# Fitting a helical minibinder to a Xylariales EthD domain

The site on this EthD domain-containing protein from Xylariales posed a problem of mixed chemistry. Aromatic and aliphatic side chains lay among small residues, lysines and aspartates, across helices and a neighbouring loop and strand. A binder had to cover the nonpolar surface while leaving the polar groups either partnered or open to water.

Target sequence: MVAATVSVCYPAGVKFDMDYYIKTHMPLVQKHWAKHGLKSWKVGHYTNPEAPYAVQAWLEWEDLSQWGKATATPEAKEIFDDIANFSDKTPVTLSGTITGGASW

Starting 76-residue binder: SRTMRVFRSLRRRIRALAKDGKDDEAAELFMEGFKNAEEAGDEELQLMMFQLIQMWLEVTQERRKREKKQGKKNNQ

Predicted complex (target, then binder):
């Protein structure tokens, strides 16, 4: 069961290597952080012209505190250092609790 | 206010360590601060500490860009 969400948003105008992100970076994130409570990830590419962000990743966690603890692990340095390999801009992170949802 | 004082102290100390490339020490300080906030039941401080993750990310990216521009080989 997941109670927390973290969004990682890359600003509009970013030079972004989506293939690397999906095939290398996000699997690296999963490898390191699944054992720390990361339960799922997905990535979107925004195509509307006014979007303030071009790429967003959603990371869902069992608990919000696990996000904080995961970033303090030694593996976090590798993840953060890898960003320069696919993005020329620093992402904005948003974190919080999941307060509701539905699917059909 | 005590929450704000603790937060500002952590922010300053973590930022300094991260700028200096001492990421292991920055991580230990963050974890200690987060654990203490949990034990004290200080939910406001716990929420504020997530701002420190963004700051740490930004400092690390700037340091990485500077090191890459300078061609530092001992990081590879």

All structures and outcomes here were computed predictions, and none was measured experimentally.

At the start, binder helix 2 laid A27, F30, M31 and F34 along the target's S65–A72 stretch. On binder helix 3, F50 and I53 met target W67, while Q54, L57 and Q61 reached the region from target F80 to T93. Each variant carried substitutions in the binder and was compared with the parent, meaning the best design up to that point.

## 1. Q61F

Predicted binding was essentially unchanged by Q61F. The helix 3 glutamine had hydrogen-bonded to the backbone of target F80 and touched I83 and T90. Phenylalanine gave up that bond but also covered target A84 and S87–K89, a trade that apparently came out even. The starting design remained the parent.

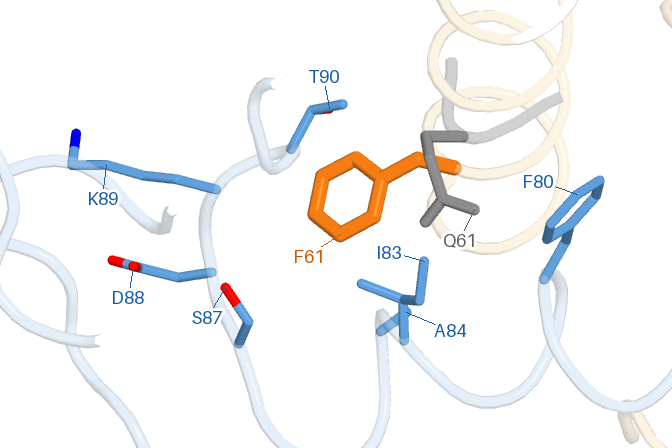
Q61F near target F80, I83, A84 and S87–T90, with the old side chain in gray, the new one in orange and target residues in blue. Here and below, any dashes link polar atoms that lie close in one sampled model; the text counts only contacts that most of the models share.

## 2. F50R+L57F

F50R+L57F had a strongly negative predicted effect. On helix 3, F50 had rested against target L64, W67 and G68, and L57 against target F80, T90 and P91. The variant could not be placed reliably. A charge on a nonpolar patch, crowding by the larger ring, or both may have been responsible.

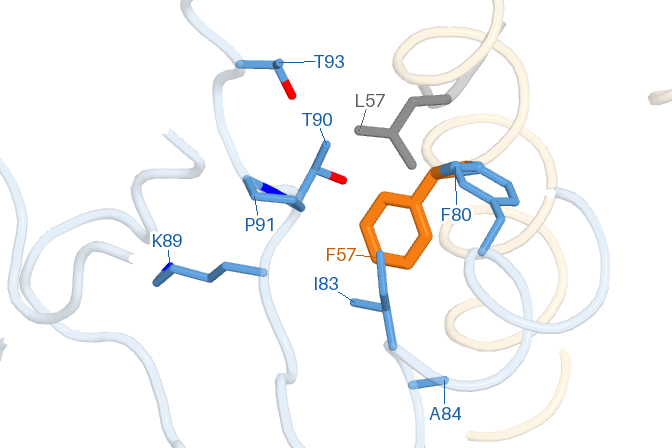
L57F beside target F80, I83, T90 and P91.

## 3. F30N

The F30N variant was expected to be a weaker binder. The helix 2 phenylalanine had covered target G68, where the absence of a side chain leaves the helix backbone exposed. A short, polar asparagine probably covered it poorly, although the variant's position was too uncertain to assign contacts.

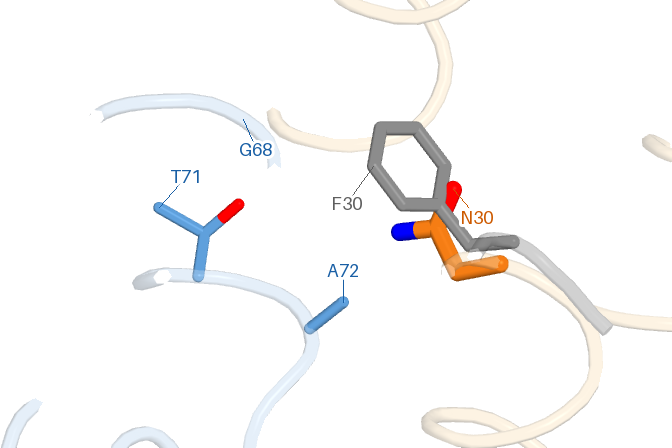
F30N with target G68, T71 and A72.

## 4. I53L

I53L was predicted to impair binding. Isoleucine on helix 3 had contacted target W67 and T71, and no dependable arrangement emerged with leucine. Since the two residues are similarly hydrophobic, the position of the side-chain branch may have mattered.

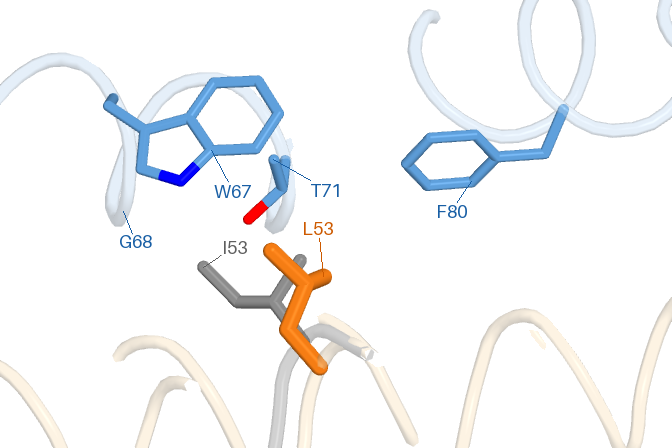
I53L near target W67, T71 and F80.

## 5. A27M+F50K

With A27M+F50K, predicted binding was greatly reduced. A27 on helix 2 had touched target A72, and F50 had covered the patch around target W67. The new contacts could not be established. As in variant 2, a positive charge at position 50 was a plausible cause, but neither variant isolated it.

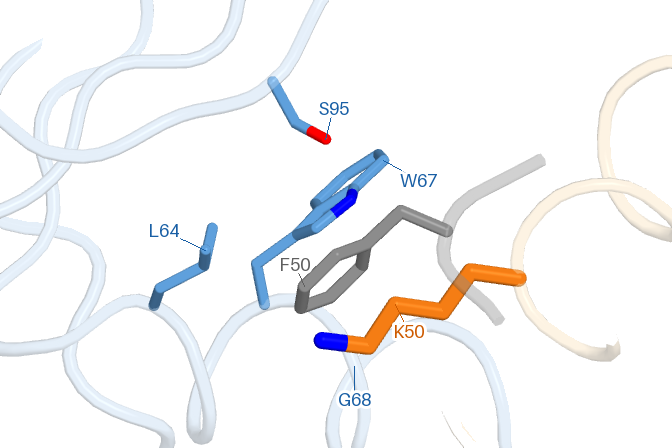
F50K beside target L64, W67, G68 and S95.

## 6. A27F

A27F was predicted to improve binding greatly, and the variant became the parent. Where alanine had touched only target A72, phenylalanine lay against target A76, K77 and F80. The ring probably filled a nonpolar space bounded by a methyl group, the lysine's carbon chain and another aromatic ring.

The binder also shifted on the target. Its D24 replaced D23 in the salt bridge to target K77, its M31 left target K69 and gained T73 and P74, and its F30 left target G68.

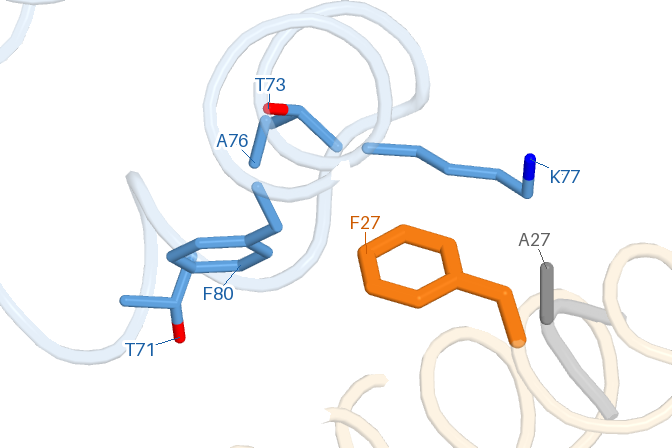
A27F near target A76, K77 and F80, with the old binder laid onto the new pose.

## 7. F27W

By the model, F27W made the design less likely to bind. Tryptophan retained the contacts with target A76, K77 and F80 and added a hydrogen bond to the backbone of target T73. These contacts did not explain the decline, though the larger ring may have fitted less comfortably.

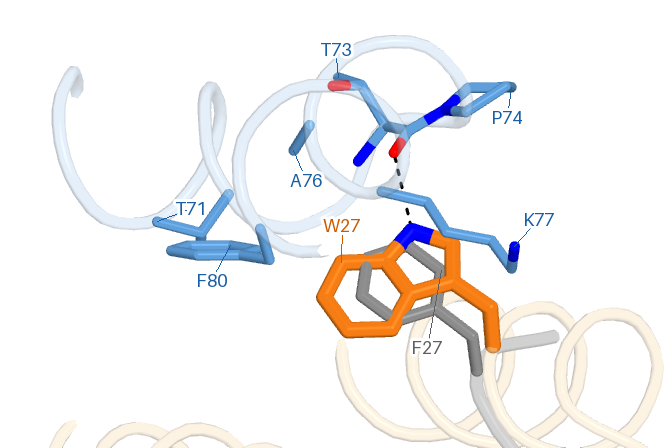
F27W among target T73, A76, K77 and F80.

## 8. F27L+L47K

A much weaker binder was expected from F27L+L47K. Leucine at position 27 touched target P74 in place of A76, K77 and F80. On helix 3, L47 had met target L64, whereas lysine found no consistent partner. Both substitutions removed nonpolar packing, so their shares of the loss could not be separated.

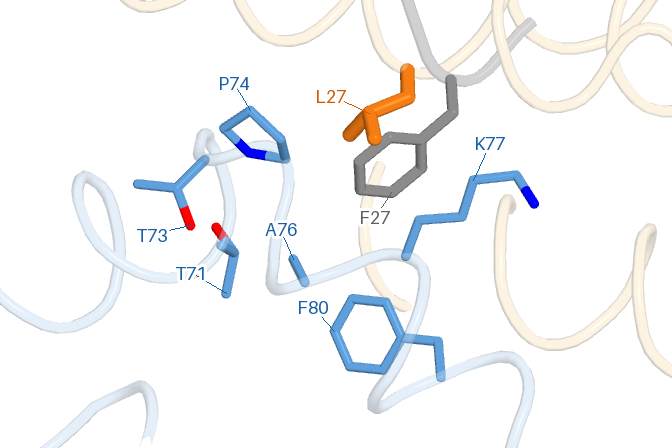
F27L with target P74, A76, K77 and F80.

## 9. Q61F

On the parent carrying F27, the predicted effect of Q61F was positive, and the substitution was carried forward. Here glutamine had contacted only target T90, hydrogen-bonding to its side chain and backbone. Phenylalanine spread across target I83, A84, D88, K89 and T90, and binder K65 gained a hydrogen bond to the backbone of target D88. The same substitution had been neutral in variant 1, suggesting that its value depended on the shift that came with A27F.

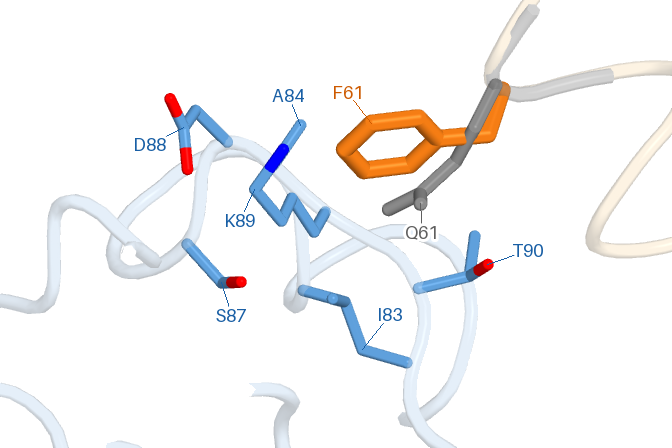
Q61F against target I83, A84 and the S87–T90 loop.

## 10. F34Y

F34Y left predicted binding about the same, and the parent was retained. Either helix 2 ring lay against target G68, K69 and A72. Tyrosine added a hydrogen bond to the backbone of target K69, while binder W56 lost contact with target F80. The hydroxyl appeared to be tolerated without net benefit.

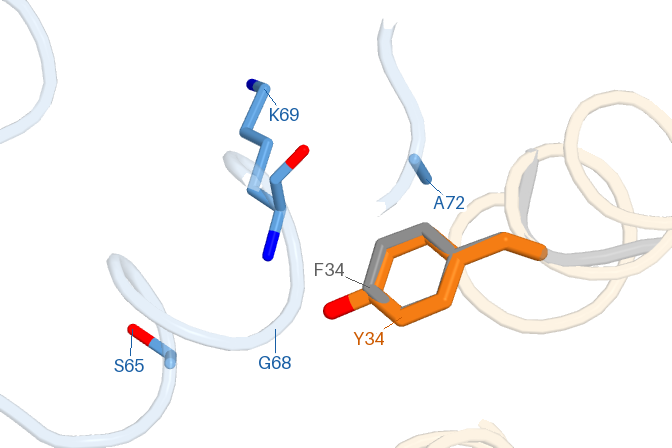
F34Y beside target S65, G68, K69 and A72.

## 11. F30T+F61Q

Predicted binding fell sharply with F30T+F61Q. In the parent, F30 had covered target T71 and A72, and F61 had spanned target I83, A84 and the adjoining loop. The model gave no trustworthy placement for the variant. Reversing the substitution from variant 9 probably cost something, and the small threonine may have added to the loss.

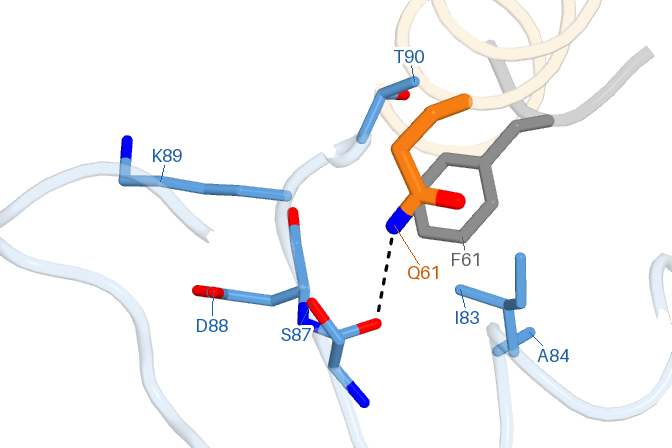
F61Q near target I83, A84, D88, K89 and T90.

## 12. F30W+L57D

F30W+L57D was far less likely to bind, by the model. Tryptophan preserved the contacts with target T71 and A72. Aspartate stayed beside target F80 and T90 but lost I83, and binder Q54 and K65 lost their hydrogen bonds to the backbones of target P91 and D88. Placing a carboxylate against a nonpolar ring seemed the likelier problem, although F30W was not tested alone.

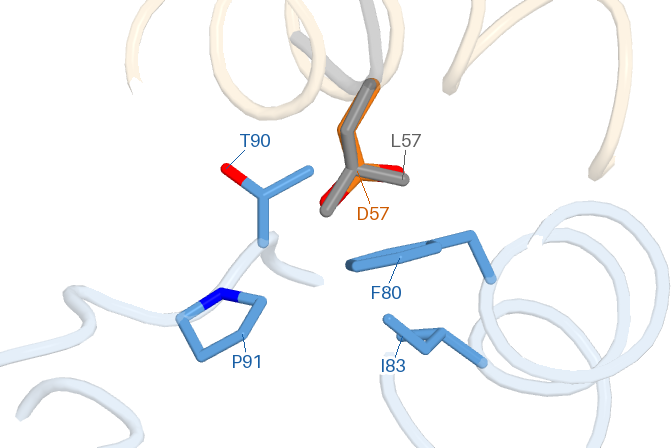
L57D among target F80, I83, T90 and P91.

## 13. F27H

The predicted effect of F27H was strongly negative. Histidine hydrogen-bonded to the backbone of target T71 and still touched K77, but no longer reached A76 or F80. As with tryptophan, a new hydrogen bond apparently could not make up for the fit of the phenyl ring.

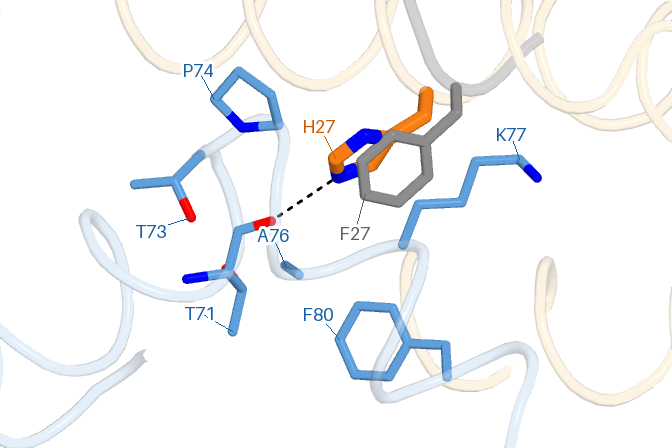
F27H with target T71, A76, K77 and F80.

## 14. W56Q+L57V

W56Q+L57V was predicted to impair binding severely. On helix 3, W56 had lain against target K77 and F80, whereas glutamine only grazed F80. Valine at position 57 kept target F80 and met P91 but lost I83 and T90. The salt bridge from binder R64 to target D81 also disappeared. Shrinking both neighbours probably left the area around target F80 poorly covered.

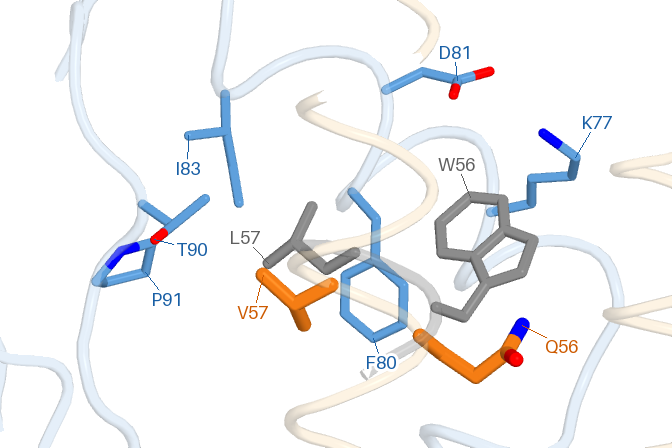
W56Q+L57V near target K77, F80, D81, I83, T90 and P91.

## 15. F27D

F27D greatly reduced predicted binding. Aspartate might have paired with target K77, but it made only marginal contact there and lost target A76 and F80. Binder D24 also lost its salt bridge to that lysine. Position 27 appeared to need nonpolar bulk despite the nearby positive charge.

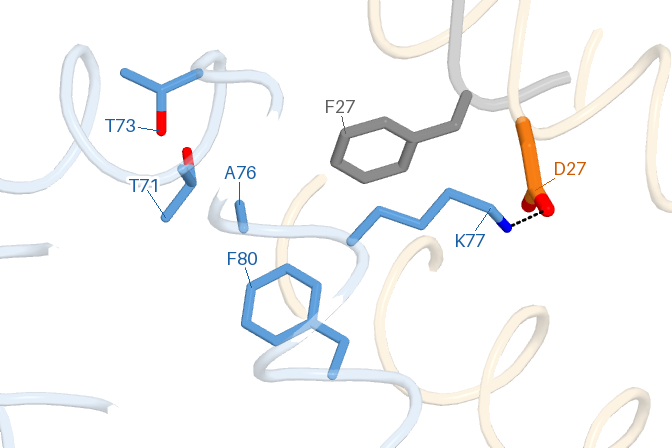
F27D beside target A76, K77 and F80.

## 16. F50I

F50I had no appreciable predicted effect and was not kept. Isoleucine contacted target W67 as phenylalanine had, although binder E38 lost its salt bridge to target K69. In this parent, position 50 did not seem to require an aromatic ring.

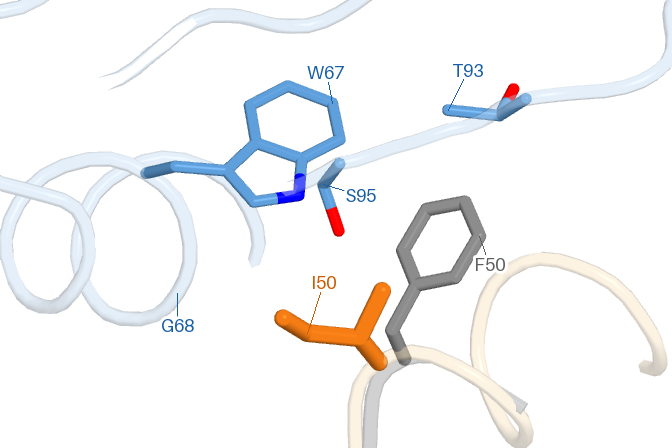
F50I with target W67, G68, T93 and S95.

## 17. F30Y+F50P

F30Y+F50P was expected to be a stronger binder and became the parent. Tyrosine maintained the packing against target T71 and A72 and added a hydrogen bond to T71. Proline still contacted target W67, and binder Q54 gained a hydrogen bond to target T93. Proline often distorts a helix, but seemed to be accommodated in this early part of helix 3. Neither substitution could be credited alone.

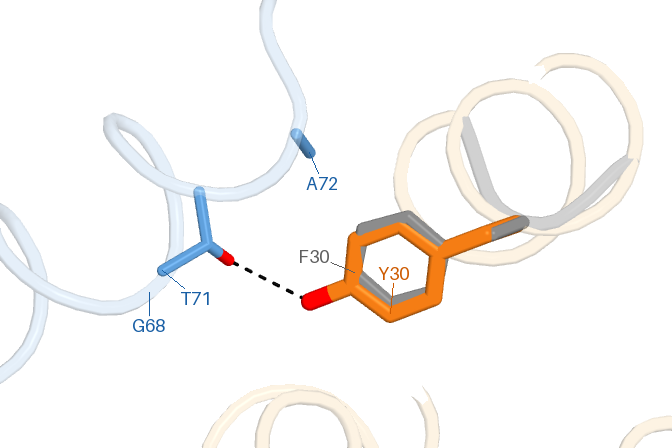
F30Y near target G68, T71 and A72.

## 18. Y30H

With Y30H, predicted binding was roughly unchanged, so tyrosine stayed. Histidine kept target A72 but lost both the packing and the hydrogen bond at target T71, while binder D24 gained packing against target K77. This cast doubt on the T71 hydrogen bond as the source of the preceding gain.

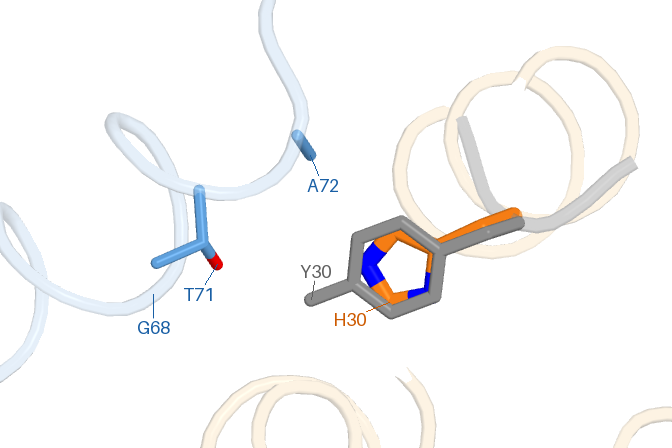
Y30H beside target G68, T71 and A72.

## The final design and what the target asked of it

The best design was variant 17, which carried A27F+F30Y+F50P+Q61F. It was predicted to bind far better than the start, and its interface was modelled with confidence.

Final sequence: SRTMRVFRSLRRRIRALAKDGKDDEAFELYMEGFKNAEEAGDEELQLMMPQLIQMWLEVTFERRKREKKQGKKNNQ

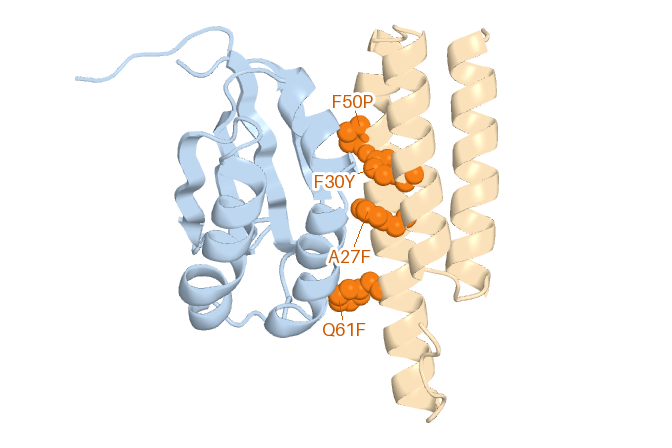
The whole final complex, with the target in pale blue, the binder in pale orange and the side chains that differ from the start as orange spheres.

The predictions favored a nonpolar core around target F80. The clearest preference was for phenylalanine at binder position 27, against target A76, K77 and F80. Alanine, histidine and aspartate were far poorer there, and tryptophan also fell short. Binder I53, W56 and L57 completed this region, and every variant that altered them fared worse, although only position 53 was changed alone. With F27 in place, a second phenylalanine at position 61 was favored over target I83, A84 and the D88–T90 loop.

The predictions allowed more latitude elsewhere. Binder position 30 accepted phenylalanine, tyrosine or histidine near target A72, and position 34 took phenylalanine or tyrosine. Position 50 accepted phenylalanine, isoleucine or, alongside Y30, proline against target W67. Polar contacts bordered the final interface: binder D24 and R64 formed salt bridges with target K77 and D81, binder Q54 hydrogen-bonded to target P91 and T93, and binder K65 to the backbone of target D88.

The predictions argued against small polar residues at binder position 30 and against an acid at 27. Charges at 47, 50 and 57 also looked unfavorable, though that evidence came only from paired substitutions. Overall, they favored well-fitted nonpolar side chains more consistently than added hydrogen bonds.